Mutations in a minibinder designed against NsrR

The target was the transcriptional repressor NsrR.

Target sequence: MLSYTCKTAIKAVIYLATTPETGLKKSIGDIADHIGASGHTVSKMLQTLVKRGVINSTKGPSGGFYMSREQTLQPIMHIVDAIDGMGLFKECGLGLSQCSETHPCPIHEQYKKPRELLEKLFRENRVEDLRQPVNSGLAYLIG

Starting binder sequence: QDEELSSKQLTAAFLLYFVLAPDKDGEMAFLMFLQYLSENNFKGMSASSFRKEMKAIREKVKNQ

Modelled complex:
Amino acid sequence: MLSYTCKTAIKAVIYLATTPETGLKKSIGDIADHIGASGHTVSKMLQTLVKRGVINSTKGPSGGFYMSREQTLQPIMHIVDAIDGMGLFKECGLGLSQCSETHPCPIHEQYKKPRELLEKLFRENRVEDLRQPVNSGLAYLIG
Amino acid sequence: QDEELSSKQLTAAFLLYFVLAPDKDGEMAFLMFLQYLSENNFKGMSASSFRKEMKAIREKVKNQ
Repeated sequence: MLSYTCKTAIKAVIYLATTPETGLKKSIGDIADHIGASGHTVSKMLQTLVKRGVINSTKGPSGGFYMSREQTLQPIMHIVDAIDGMGLFKECGLGLSQCSETHPCPIHEQYKKPRELLEKLFRENRVEDLRQPVNSGLAYLIG
Repeated sequence: QDEELSSKQLTAAFLLYFVLAPDKDGEMAFLMFLQYLSENNFKGMSASSFRKEMKAIREKVKNQ
């Protein structure tokens, strides 16, 4: 399952992607307030995303966090890999420590197909694609 | 407002609800609904129907 940090990172990335690339860069405080997270948690997570090339940062009074247009085209999987790694898709998806592809529990087979579909969706859907339901009000980042 | 969602709209919205699920039980419930969506080729739902289903899934998990 996705960690709290990973879910927070996806929310932050989608928020940054809904802001015009030529607009103001966002501070840690702006991001934390928008996605409903603590500044400390957001700061550490954002540094990881910058290090992994998911988003950018600049220093100074007009600095902050932002995304290039090219970065909005990256698959959602890149964020998951940057924060949680790929373990979610190699385990049963239930977080059972003894359940795996090589040692399946009774419910592993029930969730194998949906888990494979989820992985496909994470690989095929870009950050830009997830902007649309937020922009249309079909889904909300806080709620 | 009640037009059928495209496959791309449905997929993107589903992913957001999955990501925003508050806990593991919510994620698992949405994961099983993903199987249903796939069996229907990610179509056949209006925006209002989709929201209703997503809300129903979250409420069912809370009451367990």

All structures and outcomes below were predicted computationally, and none has been tested by experiment.

The first mutant, F42H with R51Q, came out behind the starting design in the prediction. Binder loop position 42 made no lasting contact in either form. Q51 kept the arginine's packing on target L138 and added hydrogen bonds to the backbone of G137 and L138. Elsewhere, binder K24 lost target L94, and binder E27 lost its hydrogen bond to target L2; these losses may have outweighed the gain. The starting design remained the incumbent, the best so far and the parent of the next mutant.

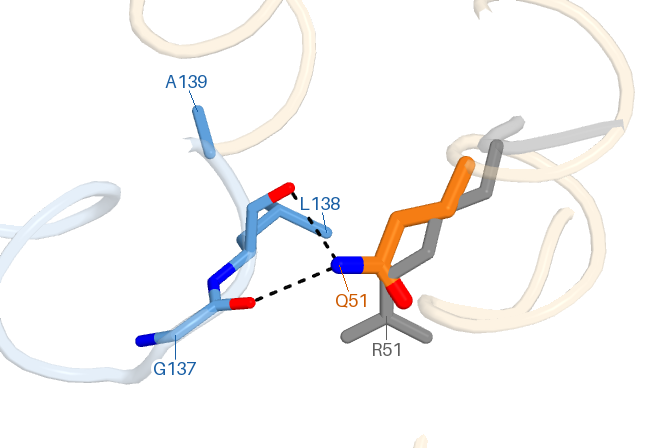
R51Q beside target G137, L138 and A139, with the old side chain gray, the new one orange and target residues blue. These views use one predicted model apiece and draw its polar contacts as dashes; the discussion ignores those that don't recur across predictions.

S38H finished level with the incumbent and was not kept. Histidine lay against target L117 as serine had, so the larger ring found no new partner.

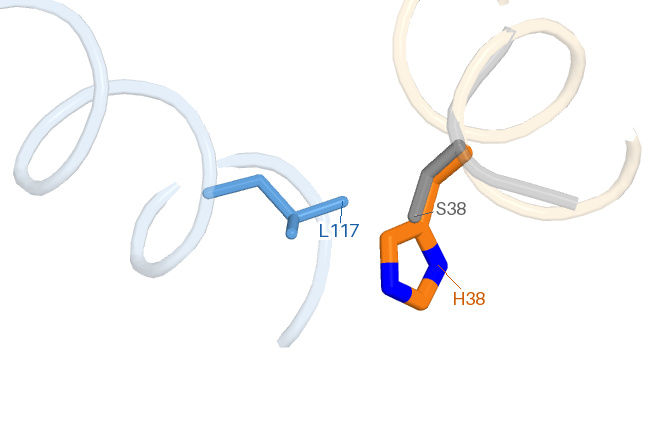
S38H beside target L117.

K24D also made no appreciable difference and was dropped. The lysine had touched target M1 and L94 and hydrogen-bonded to the L94 backbone, whereas the short aspartate held no stable contact. Those interactions therefore appeared dispensable.

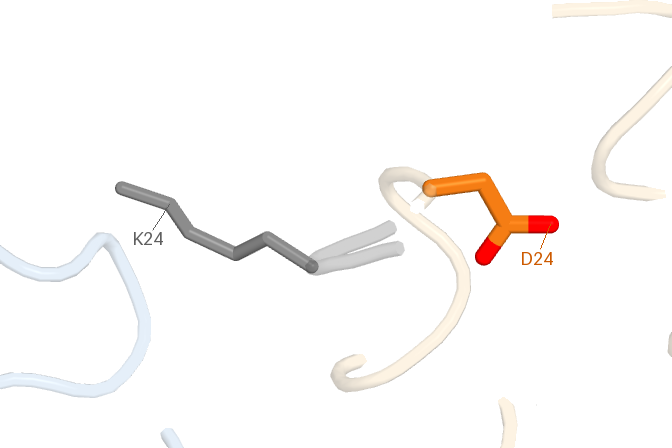
K24D, with the old binder laid onto the new pose and no target residue close enough to draw.

V19I, K24E and M32L together came out ahead in the prediction, giving a new incumbent. In the binder's first helix, I19 packed on target I10, where valine had touched both K7 and I10. In the second, E24 only grazed target M1 and L94, while L32 kept the contact with target Y111 and added Q110. Binder E27 gained a hydrogen bond to the target's M1 backbone. A closer hydrophobic fit was plausible, but no single mutation could be credited.

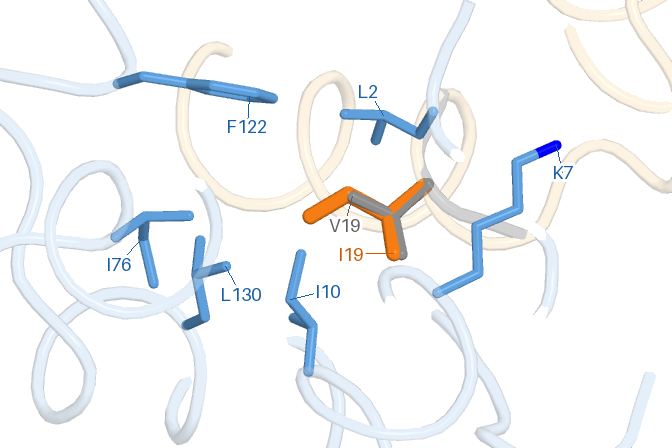
V19I among target L2, K7, I10, F122 and L130.

M28L neither gained nor lost ground, and methionine stayed. Leucine retained target Y111 but no longer reached L94, again suggesting that L94 mattered little.

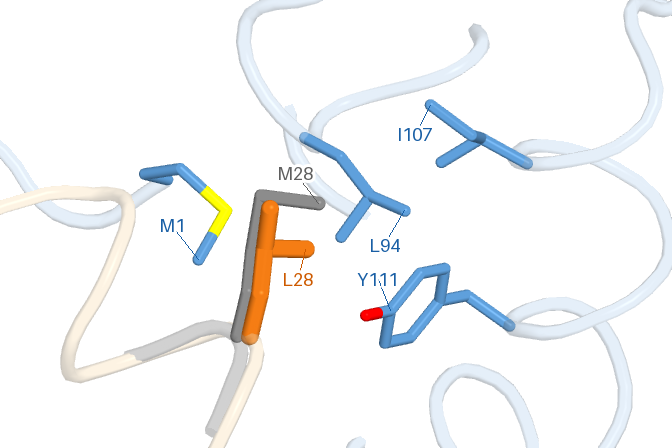
M28L near target M1, L94, I107 and Y111.

T11K came out ahead and became the incumbent. Like threonine, the lysine packed on target L121, while binder F14 regained contact with L121 and binder I19 reached target F122. Lysine's long aliphatic stem may have suited this hydrophobic patch while leaving its charge exposed. Target E124 lay nearby, but no salt bridge to it was seen.

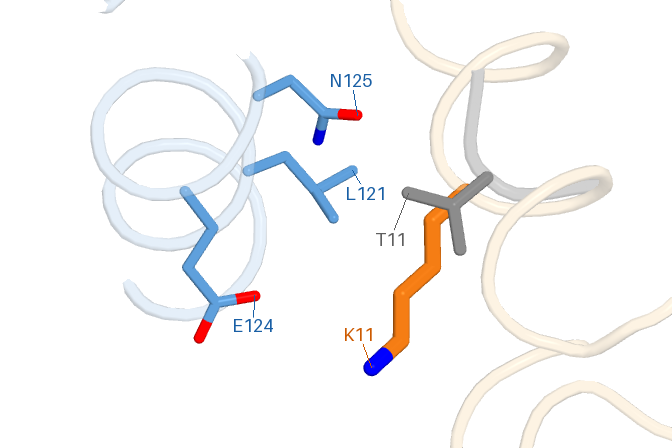
T11K beside target L121, E124 and N125.

The pair I19E and E27V fell behind in the prediction and was discarded. The binder shifted to a different pose. I19 had packed on target K7, I10 and F122, but glutamate only brushed K7 and L138. V27 still touched target M1 but lacked the glutamate's salt bridge to K7 and hydrogen bond to the L2 backbone. Either a charge at a hydrophobic site or the loss of that polar anchor could have been responsible.

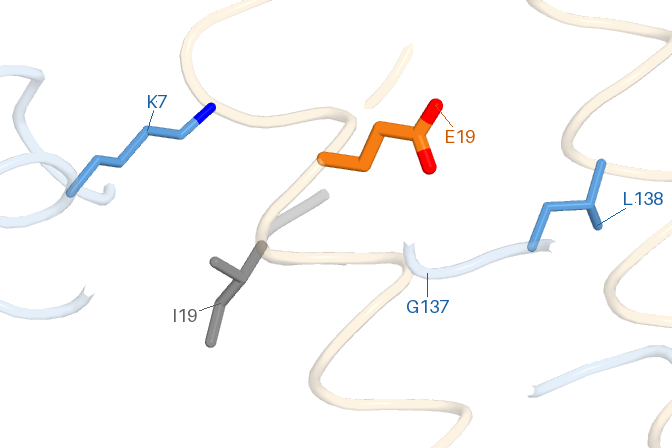
I19E near target K7, G137 and L138, with the old binder laid onto the new pose.

E4V left the standing unchanged and was not adopted. Neither side chain at this position in the binder's N-terminal loop engaged the target consistently.

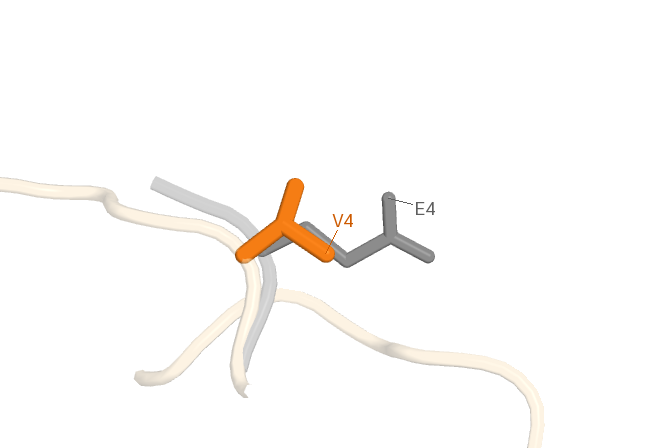
E4V, with no target residue close enough to draw.

A13Y, L16F and L31F came out far behind, and the incumbent stood. Y13 gave up the alanine's contact with target L138 and scarcely reached P133. F16 moved from target P133 and A139 to V134 and L141, and F31 exchanged target Y111 for M1 while keeping P114 and L118. The salt bridge from binder K8 to target D129 also broke. The aromatic rings were probably too bulky in combination, although their separate effects were not resolved.

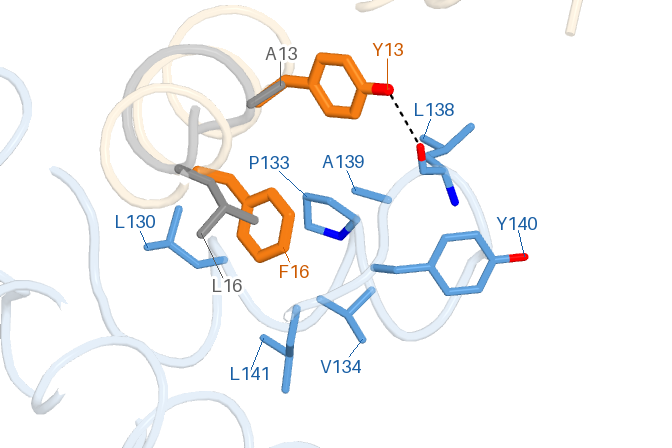
L16F and A13Y among target L130, P133, V134, L138, A139 and L141.

With A47K and R51Q, both in the binder's third helix, the prediction ended in a tie, and neither was kept. K47 packed on target L138, which alanine had hardly reached, and hydrogen-bonded to the S136 backbone. Q51 again bonded to the backbone of target G137 and L138. Extra hydrogen bonds to this loop thus brought no evident benefit, perhaps because water could serve equally well there.

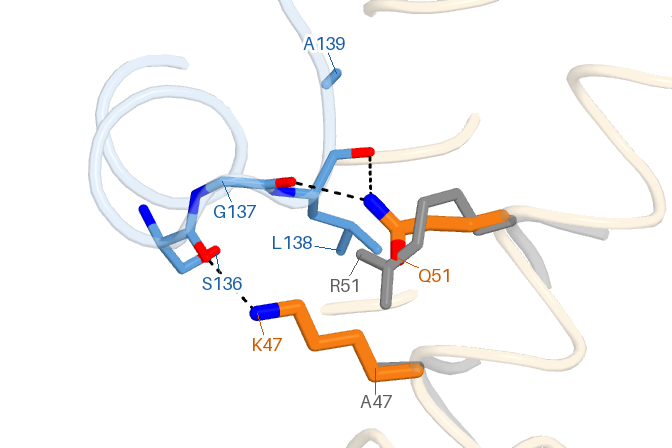
R51Q and A47K beside target S136, G137, L138 and A139.

F14K with E24R landed far behind and was rejected. K14 still touched target L121, and R24 traded target M1 for hydrogen bonds to the backbone of L94 and G95. Binder K11 gained a salt bridge to target E124, but binder A13, L15 and L16 lost their packing on target L138, L130 and A139, respectively. Because position 24 had accommodated both charges, removal of the aromatic ring at 14 was the likelier cause, though it was not tested alone.

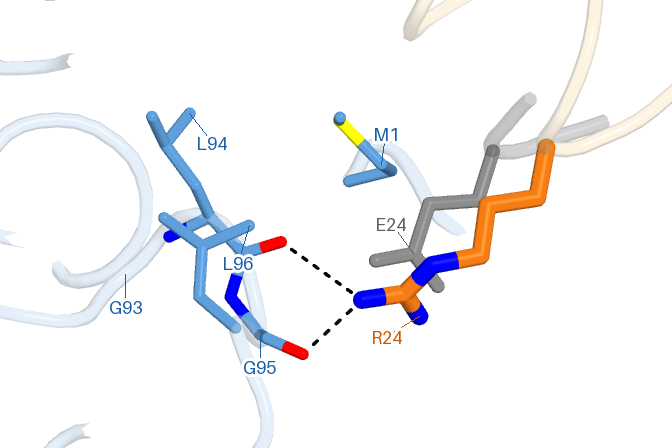
E24R beside target M1, G93, L94, G95 and L96.

A13M and L20K moved ahead in the prediction, and this mutant took over as the incumbent. M13 extended the alanine's contact with target L138 to A139. L20 had packed on target K11 and L141; the lysine lay along L141 and I142 and hydrogen-bonded to the backbone of Y140 and G143. Binder L16 also gained target L130 and V134, although binder Y17 lost its hydrogen bond to target L138. Both flexible side chains seemed suited to the target's C-terminal loop, with lysine offering a nonpolar stem and a hydrogen-bonding tip.

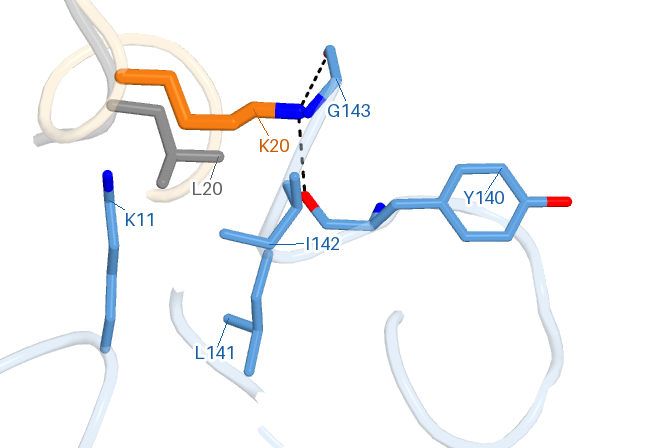
L20K beside target K11, Y140, L141, I142 and G143.

The mutant carrying K20I and L31A came out far behind and was set aside. Isoleucine, with no side-chain donor, lost the hydrogen bonds to the target's tail and touched only L141. L31 had sat among target M1, Y111, P114 and L118, where alanine made only glancing contacts and probably left a cavity. Binder E27 also lost its hydrogen bonds to target M1 and L2.

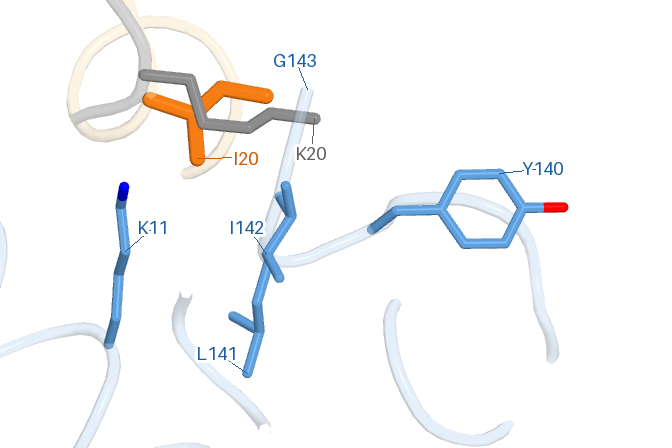
K20I beside target K11, Y140, L141, I142 and G143.

L16D, I19Y and K20I likewise finished far behind and were not retained. No reliable pose was predicted, so new contacts could not be assigned. The original residues had covered target L130, P133, V134 and A139 (from L16), K7, I10 and K11 (from I19), and the tail from Y140 to G143 (from K20). Burying an aspartate, crowding in a tyrosine and removing hydrogen bonds could each have contributed.

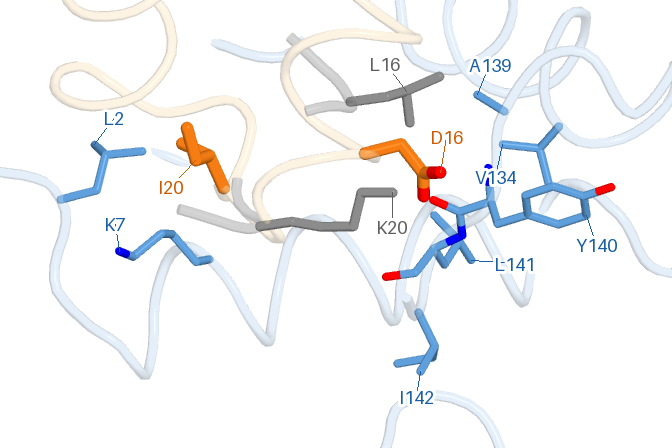
K20I and L16D near target V134 and A139 to I142, with the mutant laid onto the earlier design's pose.

Q9E, Q35L and V61A drew level with the incumbent, which stayed in place. Binder position 9 only skimmed target L138 before and after, and position 61 had no persistent contact. L35 added target K113 to the glutamine's contact with P114, without apparent benefit.

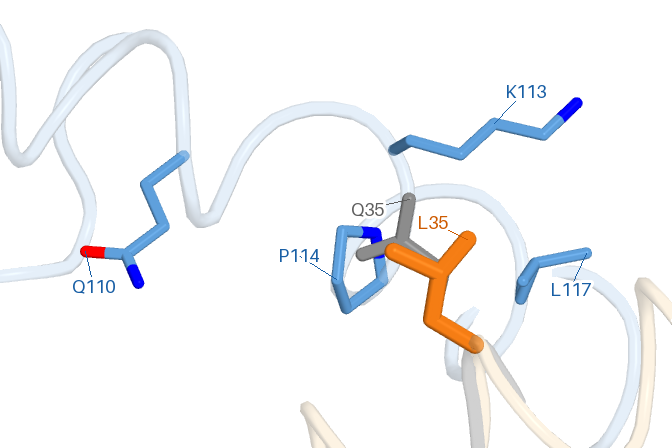
Q35L near target Q110, K113, P114 and L117.

For M28R the outcome was essentially unchanged, and it was not carried forward. Arginine packed on target Y111 as methionine and leucine had, suggesting that several side chains with a nonpolar stretch could serve there.

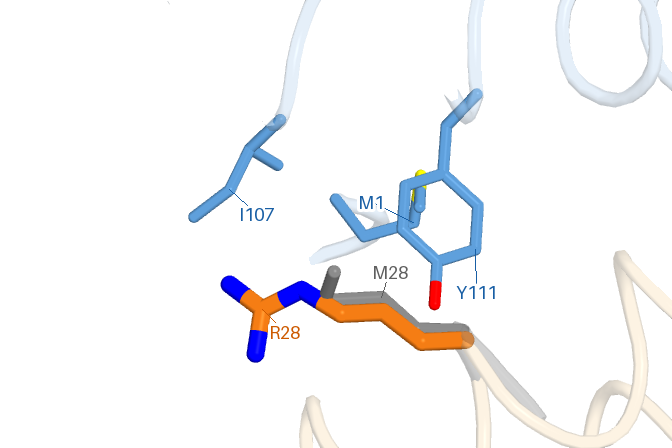
M28R near target M1, I107 and Y111.

S38H, tried on this later incumbent, again came out even and was dropped. Histidine simply preserved the serine's contact with target L117.

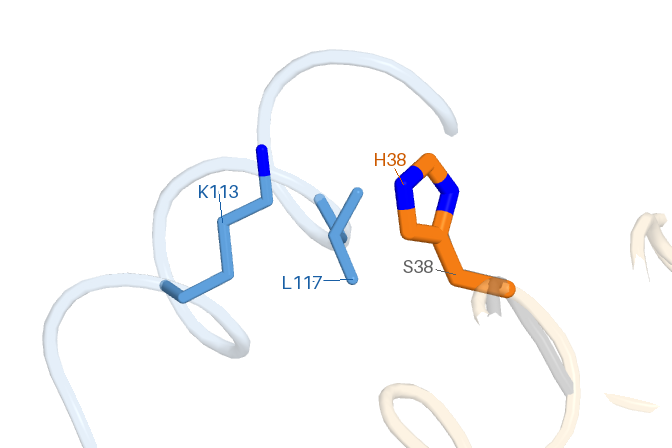
S38H beside target K113 and L117.

Combining E3K with M28R produced a tie and no change of incumbent. Binder position 3 stayed clear of the target. R28 packed on target Y111 and hydrogen-bonded to the L94 backbone, while several binder contacts with target M1 were lost.

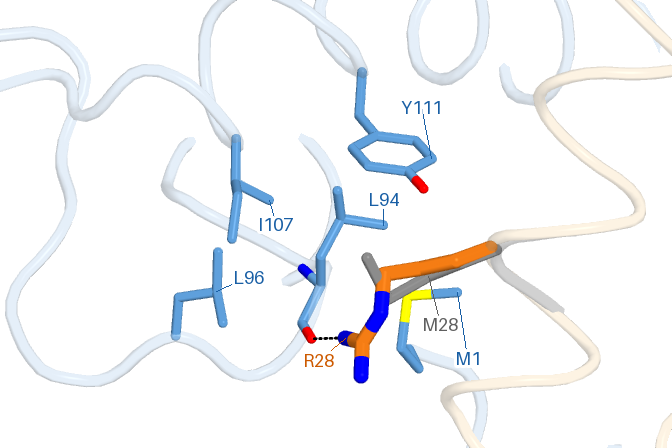
M28R near target M1, L94, L96, I107 and Y111.

The best design overall carried T11K, A13M, V19I, L20K, K24E and M32L. It came out far ahead of the starting design in the prediction, with a confidently modelled interface.

Final binder sequence: QDEELSSKQLKAMFLLYFIKAPDEDGEMAFLLFLQYLSENNFKGMSASSFRKEMKAIREKVKNQ

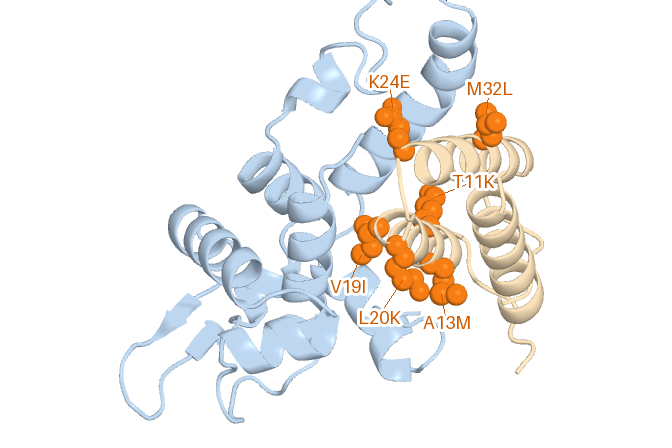
The final complex, with the target pale blue, the binder pale orange and side chains that differ from the start as orange spheres.

The predictions favored a hydrophobic core formed by the binder's first two helices, with medium-sized aliphatic residues at L16 (against target L130, P133, V134 and A139), I19 (target I10) and L31 (target Y111, P114 and L118). Binder L15, F18 and L34, never mutated, covered the target surface from L117 to F122, and L32 met Y111. Around this core, the favored design had long, flexible side chains: K11 on target L121, M13 on target L138 and A139, and K20 bonding to the target's C-terminal backbone. It also retained F14 and salt bridges from binder E27 to target K7 and from binder K8 to target D129.

The predictions disfavored mutants with aromatic bulk at binder positions 13, 16, 19 or 31, acidic residues at 16 or 19, alanine at 31, lysine at 14, isoleucine at 20 or valine at 27. Each of these was tested only alongside other mutations, so individual effects remained uncertain. Substitutions at binder positions 3, 4, 9, 28, 35, 38, 47 and 61 made little difference, and added hydrogen bonds to target L94 or S136 to L138 did not by themselves improve predicted binding.